# Reading a nanobody interface on ribosomal protein uL18

The starting design is a nanobody (VHH) that lies across a stretch of β-strands on large ribosomal subunit protein uL18, using its framework as well as its three CDR loops.

Target sequence: MKSNDIKKKRRLRRKLSVRKEISGTPDKPRMTVTKSLKHIYAQIIDDEQGKTLAFASTLNKDVAEKVTPKTKKIEKSKLVGAAIAKAAIEKNIKKVAFDRNGYLYHGRIKALADAARENGLEF

Starting nanobody: EVQLVESGGGLVQPGRSLTLSCAASGFTFTDYIMGWYRQAPGKQRELVAAIGYRDGLYADSVKGRFTISRDNAKNSIYLQMNSLRPEDTALYYCAAIESRDPIVDYWGQGTQVTVSS

Modelled complex:
Amino acid sequence: MKSNDIKKKRRLRRKLSVRKEISGTPDKPRMTVTKSLKHIYAQIIDDEQGKTLAFASTLNKDVAEKVTPKTKKIEKSKLVGAAIAKAAIEKNIKKVAFDRNGYLYHGRIKALADAARENGLEF
Amino acid sequence: EVQLVESGGGLVQPGRSLTLSCAASGFTFTDYIMGWYRQAPGKQRELVAAIGYRDGLYADSVKGRFTISRDNAKNSIYLQMNSLRPEDTALYYCAAIESRDPIVDYWGQGTQVTVSS
Repeated sequence: MKSNDIKKKRRLRRKLSVRKEISGTPDKPRMTVTKSLKHIYAQIIDDEQGKTLAFASTLNKDVAEKVTPKTKKIEKSKLVGAAIAKAAIEKNIKKVAFDRNGYLYHGRIKALADAARENGLEF
Repeated sequence: EVQLVESGGGLVQPGRSLTLSCAASGFTFTDYIMGWYRQAPGKQRELVAAIGYRDGLYADSVKGRFTISRDNAKNSIYLQMNSLRPEDTALYYCAAIESRDPIVDYWGQGTQVTVSS
């Protein structure tokens, strides 16, 4: 392995480590997302208190009622994004630190984030 | 009066299994997403699993090893934990999340799980 290859791997490792250290505060809590084949969920977390302040997913009744067997995964992600944003606004949370949880910013993750912004979250 | 009472924690060896239970009272159980969270000393509290009407979802770290289930007639949820690892050592909390307003409303006091030789 050449010296340039080692240096590139170390730089990438540091970039990933910095993202893992995104921490939420009461004034700007951390919003993280997780996805699987069937489901997507988002949480808003106050890392200083160790508490989840809001949780939205495809399990939530207000989301599940709008979903049919034909509903696309992208549309489910938009519904979850809208739901987490509305919950945040109700708790007077307007600004969040977005933690992509290692996922790329496109597809379902982008759809969730865009919907959250459209519904009042700043990040 | 809302109560969430966890039970079933204990000390187990790595590779073994344990089942946690949470009995809920004081609210309309079927209106809530129920979940398990855990917190190890010095770590952030993290979601382990949540269950709504039928489907569950899981943190990546426990997928394939843990199974959440609910019994609406008994107002209870369960967490079957298989292939336990030392990293699963934590205080495990039952949580209730209102389905129409996704705020985590209620927490139990927790049950300790320790995985050690």

Numbering is sequential along each chain and follows no antibody scheme. Nothing here is measured in a lab: the structures are predicted, and every outcome is a computational judgment of the modelled interface.

The nanobody's L47 and I97 rest on target F55, while its I33 and L57 meet the target loop carrying L59. Framework residues Y37 and Q44 add hydrogen bonds, and CDR3 pairs with the target backbone at F55 and K61.

## Variant 1: I33G

I33, in CDR1, sits against target L59 and N60. With glycine there, predicted affinity decreases, and no reliable pose emerges. Removing the side chain probably leaves that loop without its hydrophobic cover.

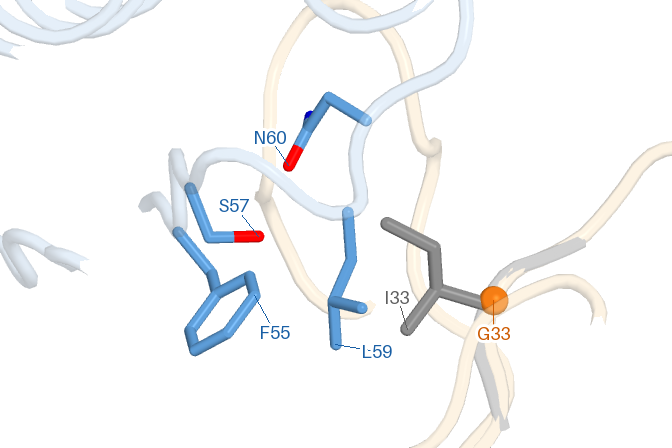
I33G laid onto the earlier pose near target F55, L59 and N60, with the old side chain gray, the new residue orange and target residues blue. Here and below, any dashes link polar atoms that lie close in one sampled model; the text follows the consensus of the predictions, so the two can differ.

## Variant 2: D55M

In CDR2, D55 touches target H39 and hydrogen bonds to it. The methionine variant is a poorer predicted binder. Its placement is uncertain, but a long, nonpolar side chain may be ill suited to this polar spot.

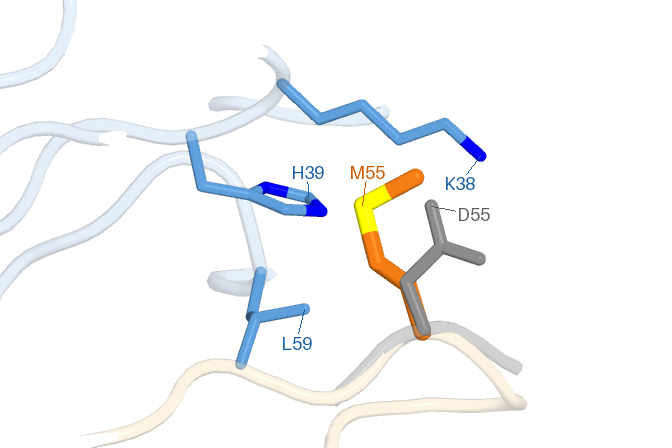
D55M overlaid on the earlier pose, with target K38, H39 and L59.

## Variant 3: A59Y

The nanobody's A59, also in CDR2, only grazes target Y41. Tyrosine underperforms in silico and leaves the complex without a dependable pose. There may be too little room for a ring.

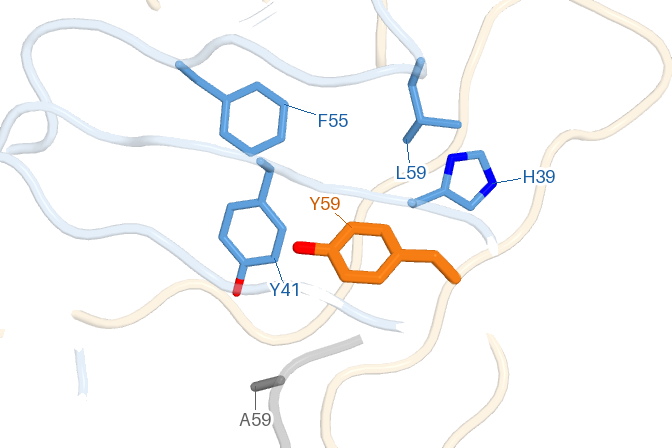
A59Y placed on the earlier pose, with target H39, Y41, F55 and L59.

## Variant 4: D55Q

This edit swaps the aspartate bonded to target H39 for a longer, neutral amide. Predicted affinity is about the same, and the starting design remains the running best.

Q55 just brushes target H39 and L59, while nanobody V104 gains a backbone hydrogen bond to target L53. The bond to H39 therefore looks dispensable or easily offset, so its loss alone is unlikely to explain the methionine result.

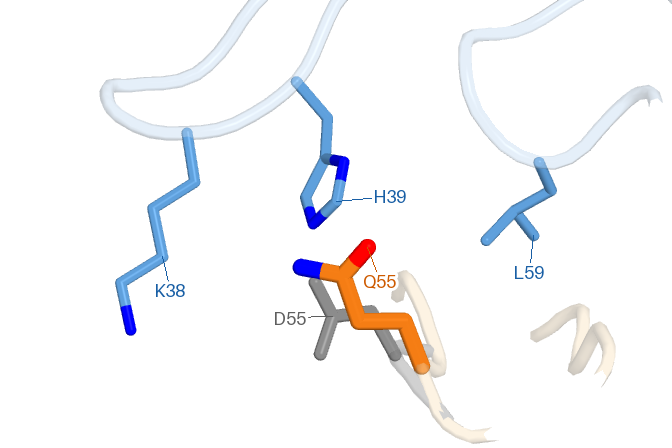
D55Q beside target K38, H39 and L59.

## Variant 5: L57F/S99A

L57 in CDR2 nestles among target H39, Y41 and L59. S99 in CDR3 touches target K61 and shares a backbone hydrogen bond with it. Together the edits give a poorer predicted binder, with no trustworthy pose. Phenylalanine may crowd the leucine's niche, or the serine hydroxyl may matter, but the two effects cannot be separated.

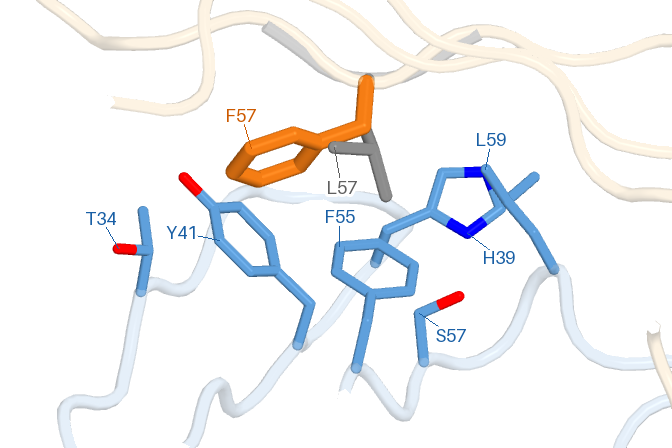
L57F on the earlier pose, with target H39, Y41, F55 and L59.

## Variant 6: G56S/D101T

G56 in CDR2 makes marginal contact with target H39, and D101 in CDR3 lies near target E90, another acid. This pair outperforms the start in silico and becomes the running best.

Both new residues touch the target only lightly. Elsewhere, nanobody P102 reaches target A83, and V104 gains packing and a backbone hydrogen bond with target L53, although Q44 stops packing against target D47. Relieving charge repulsion plausibly lets CDR3 settle closer, but neither edit is tested alone.

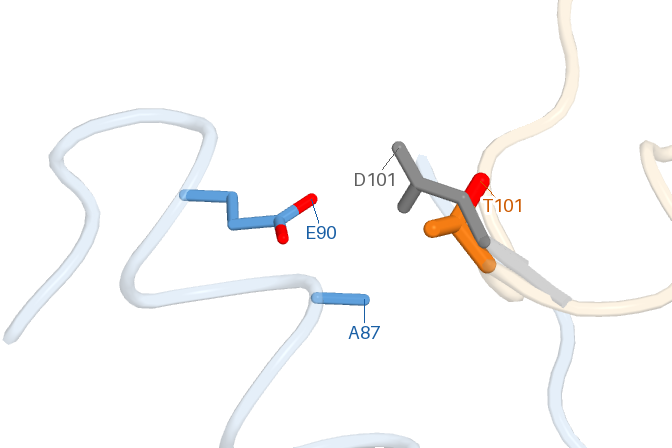
D101T beside target A87 and E90.

## Variant 7: I33Y

With G56S/D101T carried forward, tyrosine replaces the isoleucine lying on target L59 and N60. Predicted affinity decreases sharply. No clear pose is available to show why, though a long, flat ring may fit this loop less well than a compact, branched side chain.

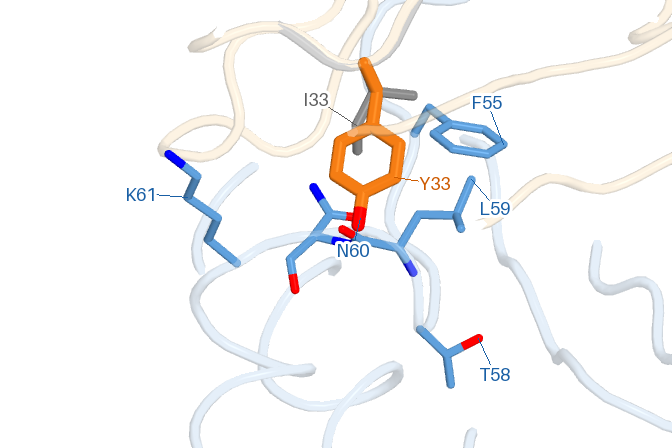
I33Y superimposed on the earlier pose, with target F55, L59, N60 and K61.

## Variant 8: A50Y

In the running best, the methyl group of CDR2 residue A50 contacts target F55. The variant is a much poorer predicted binder and cannot be placed with confidence. Nanobody L47 and I97 also gather around F55, so another ring probably overcrowds the patch.

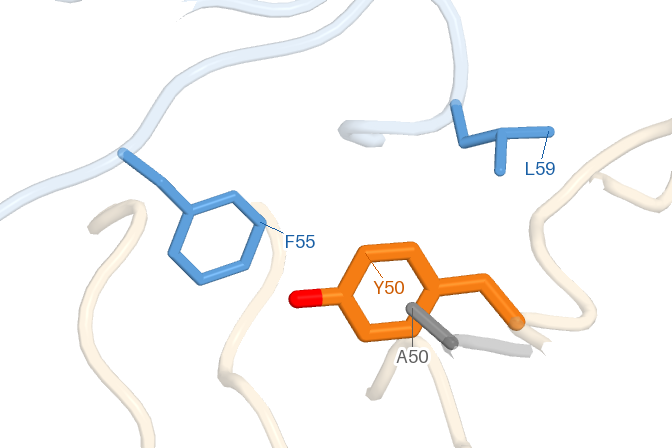
A50Y beside target F55 and L59.

## Variant 9: E98N

E98 in CDR3 has only a glancing contact with target N60. Predicted affinity increases with asparagine, and E98N joins the running best.

N98 is just as peripheral, and the contact gained is elsewhere, between nanobody D55 and target L59. The contacts do not really explain the gain, though shedding a negative charge might favor the loop's bound shape.

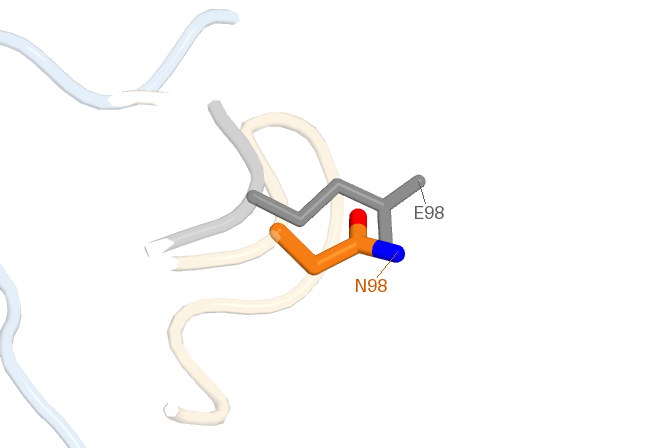
E98N, with no target residue close enough to be drawn.

## Variant 10: A50Y

Tyrosine again replaces the alanine against target F55, now with E98N present. It underperforms by a wide margin in silico, once more without a credible pose. The repeat strengthens the inference that space here is tight.

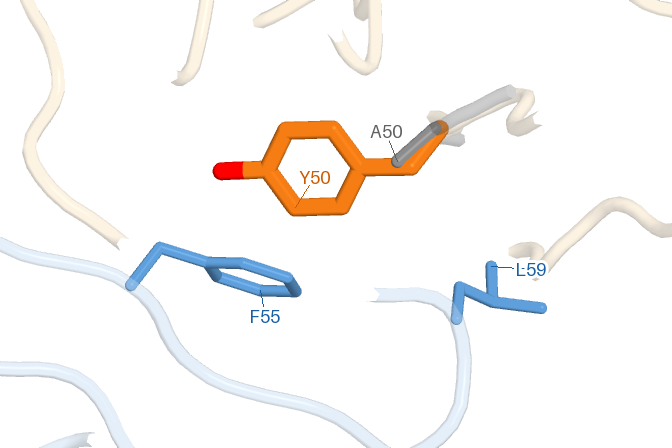
A50Y with target F55 and L59.

## Variant 11: G52Y/T101N

G52 in CDR2 skims target L59, while T101 in CDR3 now rests on target E90. Changing both makes a far poorer predicted binder whose binding mode is unresolved. A ring in place of glycine could clash or distort CDR2, although losing the threonine's packing may also contribute.

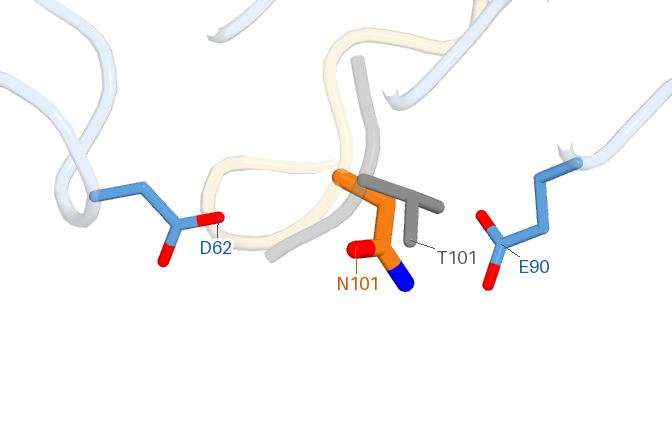
T101N with target D62 and E90.

## Variant 12: I33Y

The isoleucine on target L59 and N60 again becomes tyrosine, this time alongside E98N. Predicted affinity decreases relative to the running best.

Here there is a pose to inspect. Y33 still lies against both residues and hydrogen bonds to the target backbone at L59, N60 and K61. Meanwhile, nanobody R100 loses its contact with target K61 and its salt bridges to D62 and E65. Accommodating the ring seems to cost more than the added hydrogen bonds return.

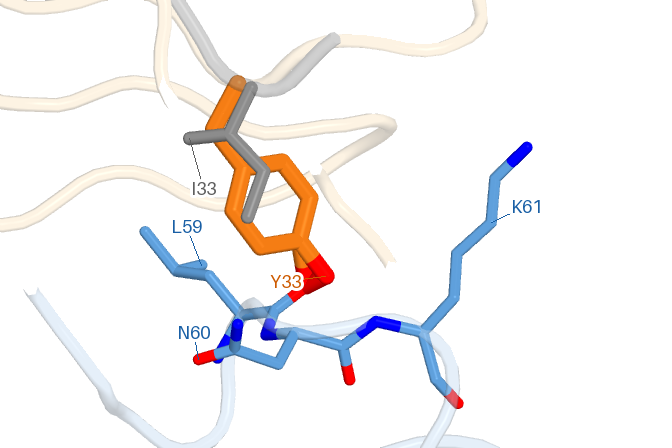
I33Y beside target L59, N60 and K61.

## Variant 13: S99T/V104I

Both CDR3 residues pair with the target backbone, S99 at K61 and V104 at L53, and the valine also lies along target T52, L53 and A54. The variant underperforms the running best in silico.

T99 keeps its bond and adds packing against target K61, but I104 retains only target T52 and loses the backbone bond. Nanobody A50, D55 and I103 also lose contacts, while Q44 regains one. The larger isoleucine may push CDR3 off the strand, though S99T could share the blame.

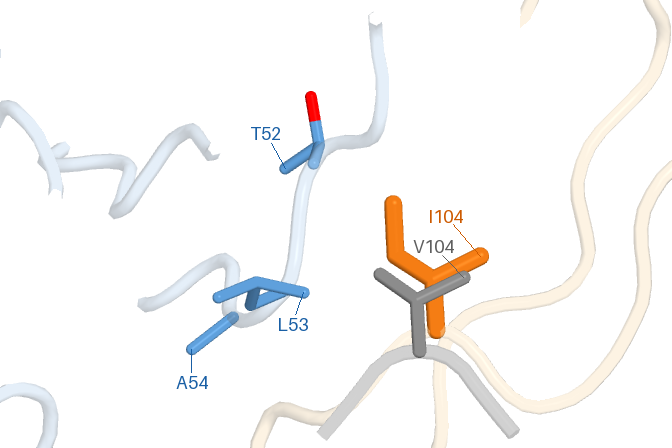
V104I along target T52, L53 and A54.

## Variant 14: P102G

P102 in CDR3 makes a backbone hydrogen bond with target F55 and presses against target A56, A83 and A87. Predicted affinity increases greatly with glycine, making this the running best.

G102 keeps the backbone bond but gives up the proline's packing, and nanobody A50, I103 and V104 also shed contacts. Added contact thus cannot explain the gain. One possibility is that removing proline's rigid ring lets the backbone follow the target strand with less strain.

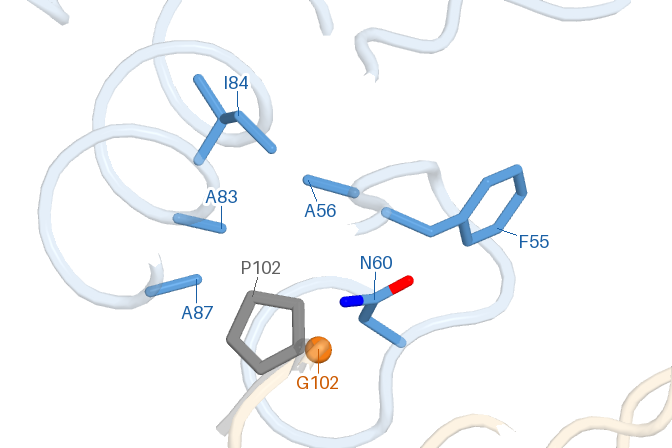
P102G with target F55, A56, A83 and A87.

## Variant 15: G102S

Serine now replaces the glycine bonded to the backbone of target F55. Predicted affinity holds roughly level, so glycine stays.

S102 preserves that bond, touches target A56 and hydrogen bonds to target N60. Nanobody S99 and V104 gain contacts, while W107 loses target K51. Since serine does about as well, the previous gain probably reflects removing proline more than a need for glycine.

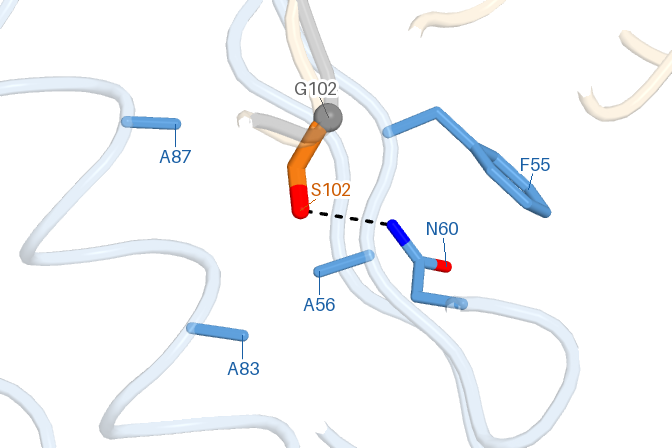
G102S with target F55, A56 and N60.

## Variant 16: D55S

In the running best, CDR2 residue D55 leans on target L59. Serine gives a comparable predicted binder and is not carried forward. S55 scarcely reaches that leucine. With glutamine and serine tolerated but methionine disfavored, polarity may matter more here than any particular contact.

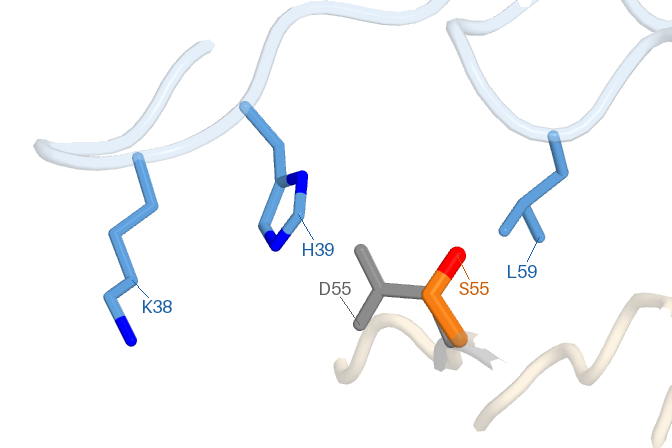
D55S beside target K38, H39 and L59.

## Variant 17: I51M/I97R

I51 in CDR2 has little contact beyond brushing target L59, whereas I97 in CDR3 sits on target F55. The pair underperforms severely in silico and yields no convincing pose. Forcing arginine's charge into a hydrophobic patch is a likely cause, but methionine could also disturb CDR2.

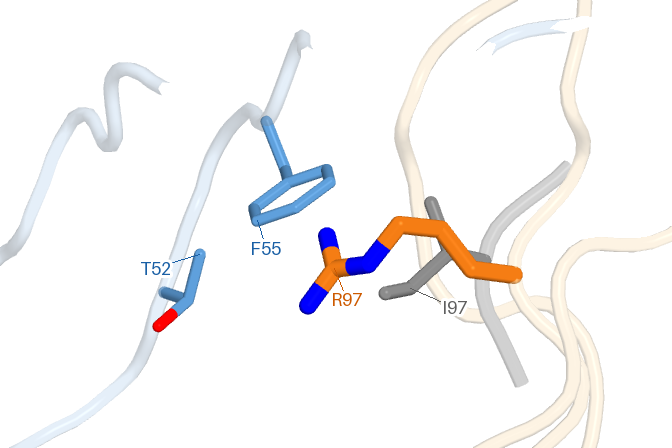
I97R beside target T52 and F55.

## Variant 18: R100N

R100 in CDR3 lies against target K61 and forms a salt bridge with target D62. Predicted affinity is essentially unchanged, and arginine is kept.

N100 has no salt bridge and only grazes K61. That bridge apparently adds little, as is common at protein surfaces. This also suggests that the lost R100 contacts in variant 12 are not the whole reason tyrosine fares poorly.

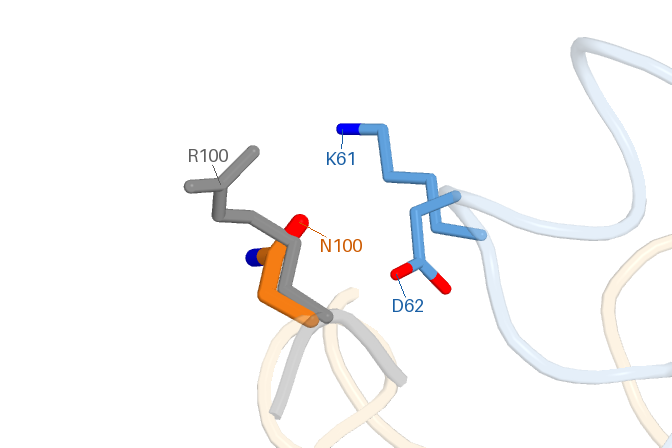
R100N beside target K61 and D62.

## What this target wants from a binder

The best design overall is variant 14, which carries G56S/E98N/D101T/P102G and is a far better predicted binder than the start, with a confidently modelled interface.

Final nanobody: EVQLVESGGGLVQPGRSLTLSCAASGFTFTDYIMGWYRQAPGKQRELVAAIGYRDSLYADSVKGRFTISRDNAKNSIYLQMNSLRPEDTALYYCAAINSRTGIVDYWGQGTQVTVSS

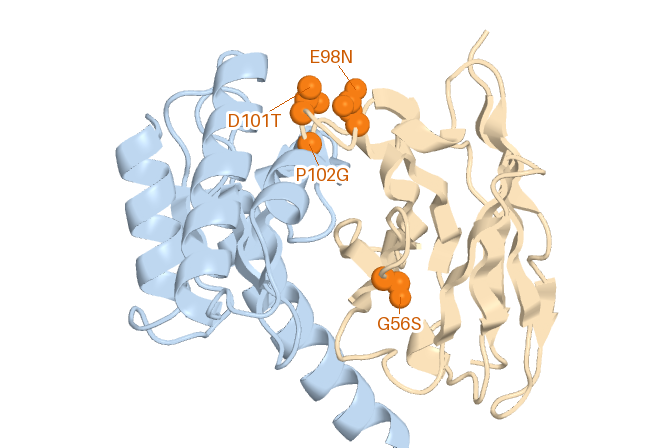
The whole final complex, with the target pale blue, the nanobody pale orange and side chains that differ from the start as orange spheres.

The predictions favor compact hydrophobic side chains over target F55, Y41 and L59, supplied by nanobody I33, L47, L57 and I97. Of these, only position 33 is edited alone, and isoleucine beats both glycine and tyrosine. The unedited framework also contributes: Y37 hydrogen bonds to target Q43, Q44 bonds to target R30 and D47, and W107 covers target K51 and T52.

In CDR3, they favor backbone pairing from nanobody positions 99, 102 and 104 to target K61, F55 and L53, respectively. That goes with glycine or serine instead of proline at 102, with S99 and V104 retained. Asparagine is preferred to glutamate at 98, and a neutral threonine at 101, introduced together with S56, appears to suit target E90.

Nanobody position 55 accepts several polar residues, and position 100 can do without its charge. The predictions argue against tyrosine at nanobody positions 33, 50 and 59 and methionine at 55. On the weaker evidence of paired edits, they also discourage rings at 52 or 57, a charge at 97 and an acid at 101.